# Antibody mutations against a Mesorhizobium DUF6471 domain-containing protein

Target sequence: MKAKDWNAEAKRVLKATLKRRGVTYAQLCDLLIQMGVSETEANLKNKISRGGFSFAFCLQCMAAIGDDSIYLGRDYMIEVDLQF

Starting antibody Fv: VH: DVQLQESGPSLVKPSQTLSLTCSVTGDSISNSAWSWIRKFPGNRLEYMGYVDYEDDIDYNPSLKSRISITRDTSKNQYYLDLNSVTTEDTATYYCANLPFNYWGQGTLVTVSA VL: DIVLTQSPATLSVTPGNSVSLSCRASQSVHKYLHWYQQKSHESPRLLIKFTKELMSGIPSRFSGSGSGTDFTLSINSVETEDFGMYFCQQDLLLPLTFGGGTKLEIK

The heavy chain faces the target's helical K11, K15, K19 and Y25. The light chain meets helical R20 and R21 and loop residues including D67, D68 and Y71. Numbering is sequential along each chain, and the starting antibody is the first lead. Every structure and binding effect here is computed, not measured.

## Design 1

Heavy-chain E54 salt-bridges target K11 and K15 and hydrogen-bonds to Y25. Light-chain L92 touches target Y71 and makes a backbone hydrogen bond with R20. How would E54D + L92N change engagement with the target?

Prediction: It strengthens engagement, and this becomes the current lead. D54 trades K11 for target K45 and adds packing on Y25, while N92 keeps only the R20 bond. The shorter acid may fit better, but either mutation could be responsible.

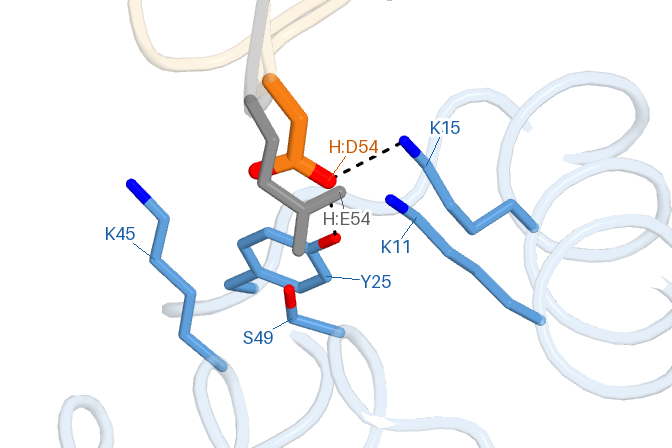
Heavy-chain E54D near target K11, K15, Y25 and K45, with the old side chain gray, the new one orange and target residues blue. In every panel, a dashed line is a polar contact in that particular model; the discussion ignores those that don't recur across predictions.

## Design 2

Heavy-chain A33 and Y50 both rest against target K19. Does A33K + Y50R reduce affinity?

Prediction: Yes, affinity seems to fall sharply. No reliable pose emerges, plausibly because two added positive charges repel the target's lysines.

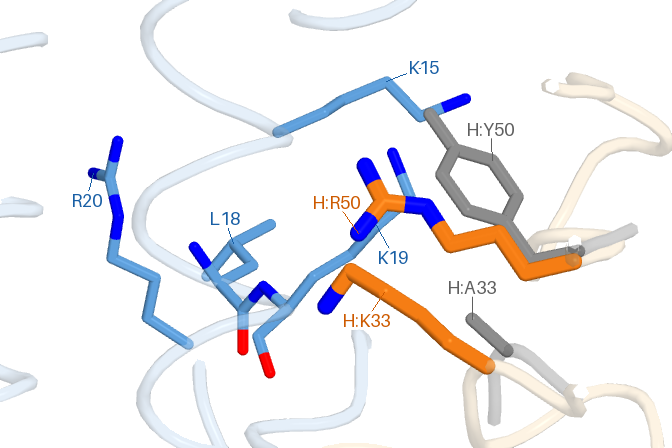
Heavy-chain A33K + Y50R overlaid on the earlier pose, near target K15, K19 and R20.

## Design 3

Light-chain D91 lies against target R20 and makes a backbone hydrogen bond with it. Is D91S a stronger binder than the current lead, or a weaker one?

Prediction: A weaker one. Serine keeps both contacts, though the heavy chain loses some packing on target T24 and K19. Removing negative charge near an arginine may be the cost.

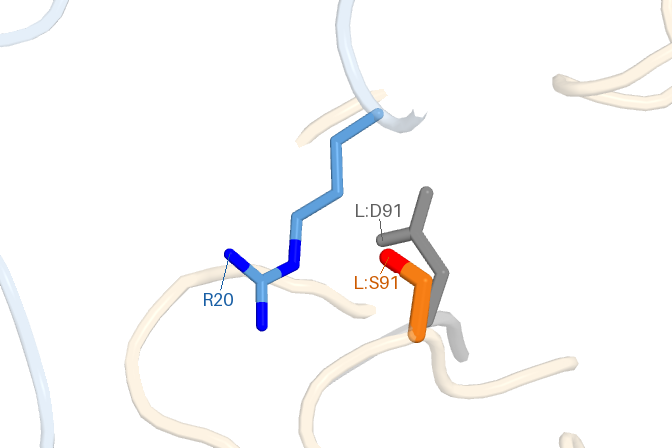
Light-chain D91S beside target R20.

## Design 4

Heavy-chain N31, in CDR-H1, leans on target T24. Is binding preserved in N31A?

Prediction: Yes, essentially preserved, and the lead stands. Alanine only grazes T24, suggesting that this contact contributes little.

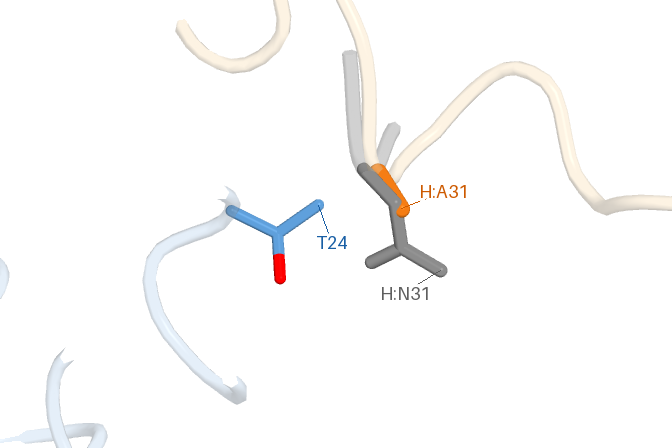
Heavy-chain N31A beside target T24.

## Design 5

Heavy-chain A33 touches target K19, and light-chain Y32 lies against target R20 and Y71. Will A33T + Y32D let the binder engage more strongly?

Prediction: No, less strongly. Both keep their contacts and D32 adds a salt bridge to R20, but light-chain N92 loses its R20 bond. The bridge may not compensate for the ring, although threonine could share the blame.

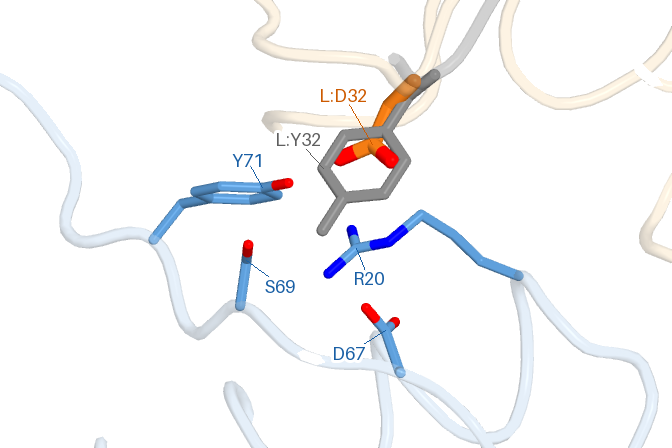
Light-chain Y32D near target R20, D67, S69 and Y71.

## Design 6

Heavy-chain D56 forms salt bridges with target K11 and K15. How would D56Y change engagement?

Prediction: It weakens engagement. Tyrosine finds no lasting contact, and heavy-chain D54 stops packing on target Y25. These lysines apparently prefer a charged partner.

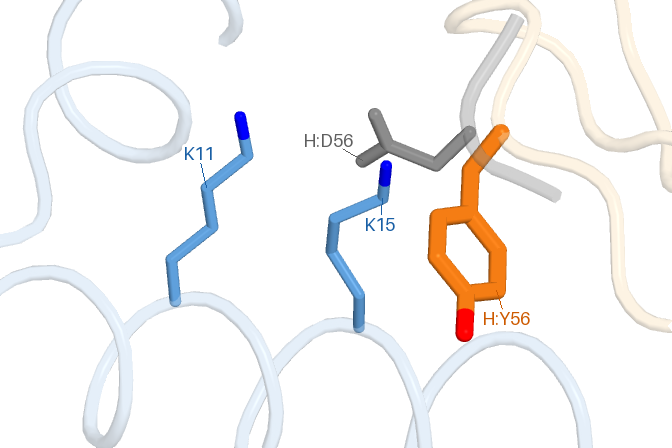
Heavy-chain D56Y near target K11 and K15.

## Design 7

Heavy-chain Y53, in CDR-H2, rests on target Y25. Does Y53E reduce affinity?

Prediction: No, affinity seems to increase, making this the current lead. Glutamate still packs on Y25 and forms no new salt bridge. Extra negative charge near the target's lysines may help at longer range.

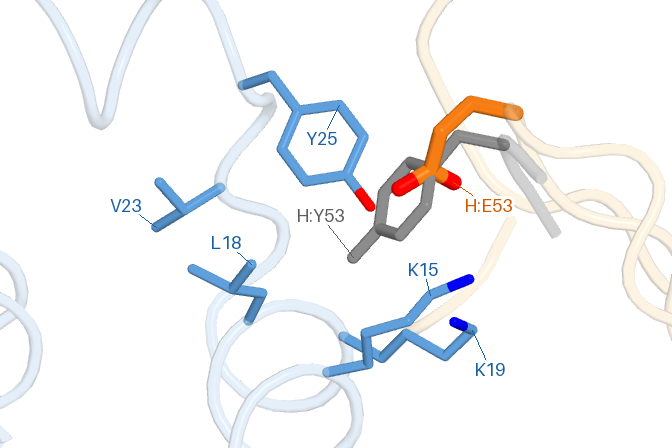
Heavy-chain Y53E near target K15, K19 and Y25.

## Design 8

Light-chain H30 touches target Y71, and light-chain F50 covers target R20 and R21. Which describes H30M + F50D: a stronger binder or a weaker one?

Prediction: A much weaker one. M30 contacts target S69 and Y71, and D50 salt-bridges R21, but R20 loses packing from both light-chain position 50 and heavy-chain P99. Losing the ring is a plausible cause, though the mutations are not separated.

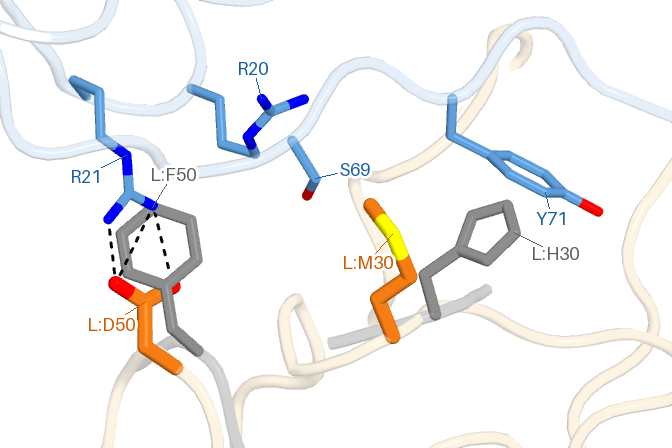
Light-chain H30M + F50D near target R20, R21, S69 and Y71.

## Design 9

Heavy-chain D52 salt-bridges target K15 and K19 and also packs against K19. Is binding preserved in D52R?

Prediction: No, it is greatly reduced. The complex has no dependable pose, probably because arginine turns attraction to both lysines into repulsion.

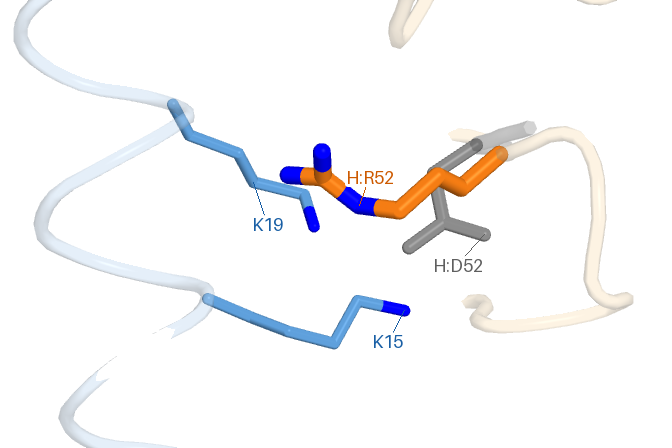
Heavy-chain D52R overlaid on the earlier pose, near target K15 and K19.

## Design 10

Heavy-chain L98, in CDR-H3, sits against target K19, while light-chain Y32 contacts target R20 and Y71. Will L98P + Y32E let the binder engage more strongly?

Prediction: No, far less strongly. Proline hardly reaches K19. E32 salt-bridges R20 and still touches Y71, but heavy-chain P99 and light-chain N92 lose their R20 contacts. A distorted CDR-H3, the missing ring or both could explain this.

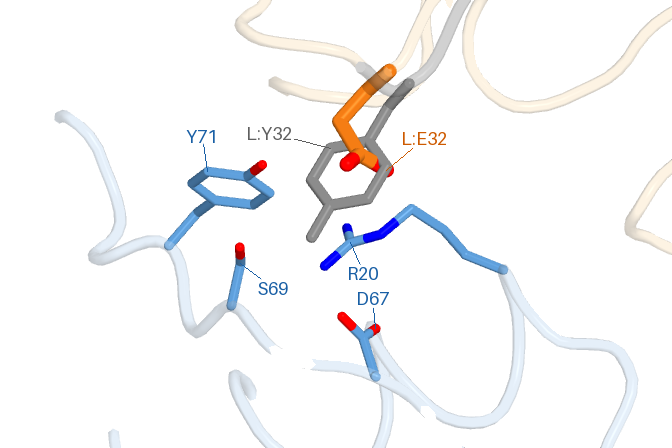
Light-chain Y32E near target R20, D67, S69 and Y71.

## Design 11

Light-chain Y32 and F50 share target R20, with Y32 also touching Y71 and F50 touching R21. How would Y32H + F50Y change engagement?

Prediction: It weakens engagement greatly. The binder shifts, H32 hydrogen-bonds to R21, and Y50 only brushes it. Neither packs on R20 now, suggesting that aromatic character alone is not enough.

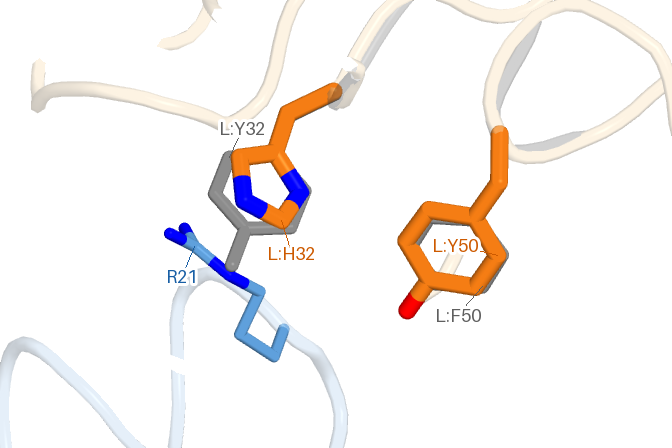
Light-chain Y32H + F50Y near target R21, with the old binder overlaid on the new pose.

## Design 12

Heavy-chain N31 now only skims target T24. Heavy-chain D54 salt-bridges target K15 and K45 and both hydrogen-bonds to and packs on Y25. Does N31S + D54F reduce affinity?

Prediction: Yes, affinity seems to drop steeply. F54 lies against target K15, Y25, K45 and S49 but loses the polar bonds, while S31 makes only glancing contact. Since position 31 tolerated alanine, D54F is the likelier cause.

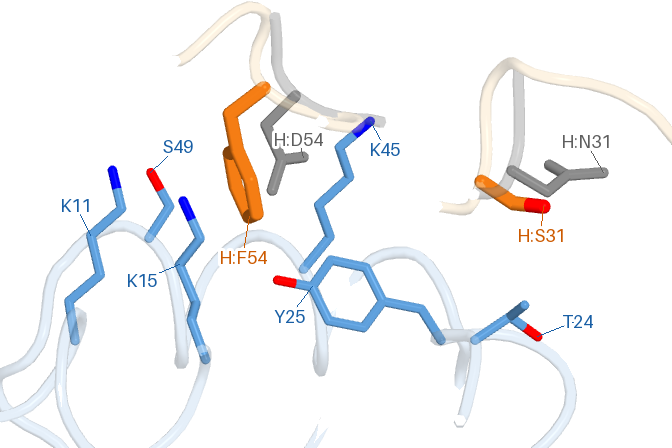
Heavy-chain N31S + D54F near target K15, T24, Y25 and K45.

## Design 13

Light-chain D91 retains its packing and backbone hydrogen bond with target R20. With heavy-chain E53 now present, is D91S stronger or weaker than the current lead?

Prediction: Much weaker. Both contacts survive again, so they do not explain the drop. Aspartate's charge may matter, or it may help shape CDR-L3.

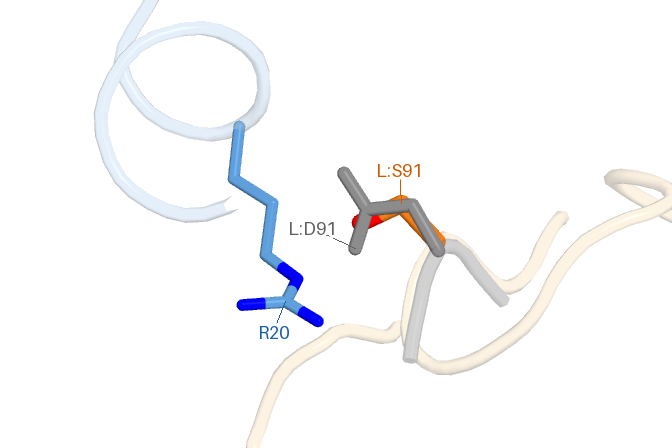
Light-chain D91S next to target R20.

## Design 14

Heavy-chain D52 pairs with target K15 and K19. Light-chain K31 pairs with target D67 and D68 but sits near the like-charged R21. Is binding preserved in D52Q + K31N?

Prediction: No, it is reduced. Q52 offers just a hydrogen bond to K19, and N31 has no stable partner. The lost salt bridges probably outweigh any relief from repulsion, though each mutation's share is unknown.

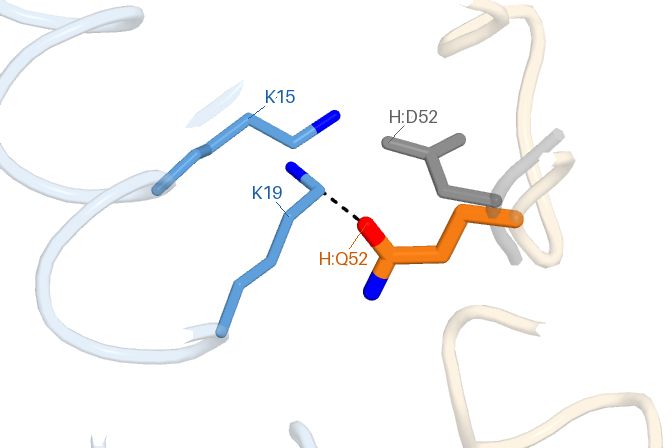
Heavy-chain D52Q near target K15 and K19.

## Design 15

Light-chain F50, in CDR-L2, lies across target R20 and R21. Will F50N let the binder engage more strongly?

Prediction: No, far less strongly. Asparagine holds no contact, the pose moves, and heavy-chain P99 leaves R20. This single mutation suggests that the phenyl ring helps seat the antibody against the arginines.

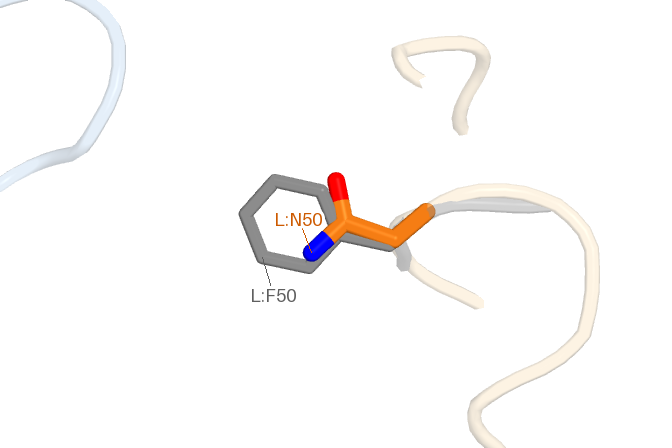
Light-chain F50N, with the old binder overlaid on the new pose and no target residue close enough to draw.

## Design 16

Heavy-chain D52 bridges target K15 and K19 while packing on the latter. How would D52E change engagement?

Prediction: It weakens engagement. Glutamate keeps both bridges but loses the packing, and heavy-chain D54 lets go of target K15 and Y25. New bridges form elsewhere in CDR-H2, yet the extra length seems to unsettle the loop's fit.

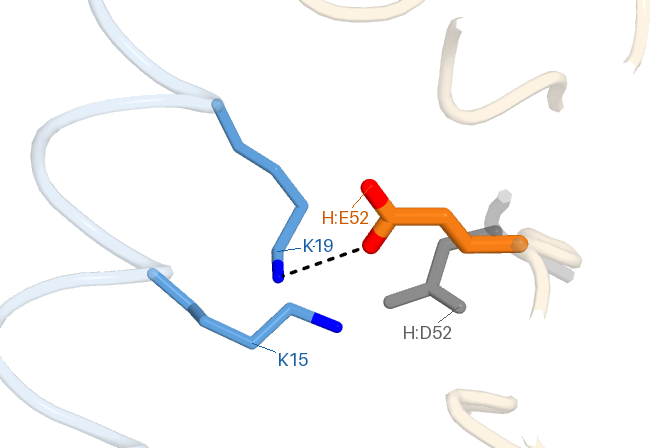
Heavy-chain D52E near target K15 and K19.

## Design 17

Light-chain F50 contacts target R20 and R21, and light-chain N92 makes a backbone hydrogen bond with R20. Does F50Y + N92Q reduce affinity?

Prediction: Yes, affinity seems to decrease greatly. Q92 keeps the bond, but Y50 packs only on R21, and heavy-chain D52 loses target K19. The added hydroxyl may fit poorly, though F50Y is never tried alone.

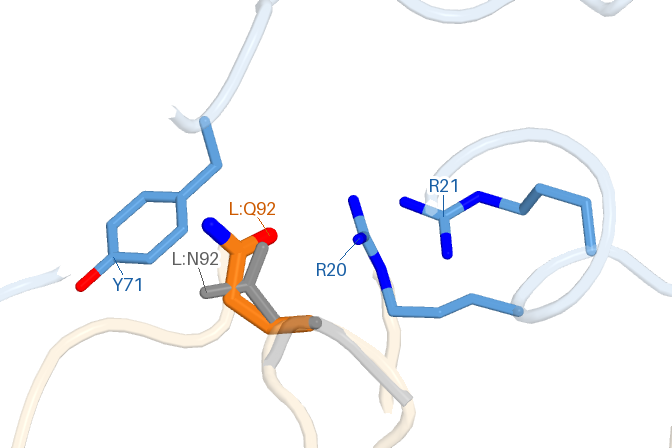
Light-chain N92Q near target R20, R21 and Y71, with the old binder overlaid on the new pose.

## What the target wants

Design 7 is the overall best, carrying heavy-chain Y53E + E54D and light-chain L92N. It is predicted to bind far better than the starting antibody, with a confidently modelled interface.

Final sequence: VH: DVQLQESGPSLVKPSQTLSLTCSVTGDSISNSAWSWIRKFPGNRLEYMGYVDEDDDIDYNPSLKSRISITRDTSKNQYYLDLNSVTTEDTATYYCANLPFNYWGQGTLVTVSA VL: DIVLTQSPATLSVTPGNSVSLSCRASQSVHKYLHWYQQKSHESPRLLIKFTKELMSGIPSRFSGSGSGTDFTLSINSVETEDFGMYFCQQDNLLPLTFGGGTKLEIK

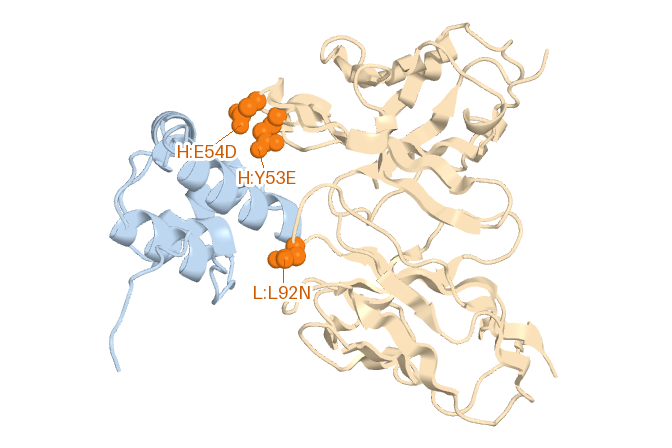
The final complex, with the target pale blue, the binder pale orange and the mutated side chains as orange spheres.

The predictions favor an acidic CDR-H2 facing target K11, K15, K19 and K45: aspartate at heavy-chain 52, 54 and 56, and glutamate at 53. Length matters too, since glutamate at 52 fares worse. Heavy-chain Y50, L98 and P99 supply packing around target K19 and R20, while heavy-chain 31 appears dispensable.

On the light chain, they favor phenylalanine at 50 against target R20 and R21, and aspartate at 91 beside R20. Less certainly, because these positions change only in pairs, they support Y32 against target R20 and Y71, K31 facing target D67 and D68, and asparagine at 92.

They argue against putting positive charge near the target's lysines, swapping salt-bridging aspartates for rings, and giving up packing on R20 for a new salt bridge.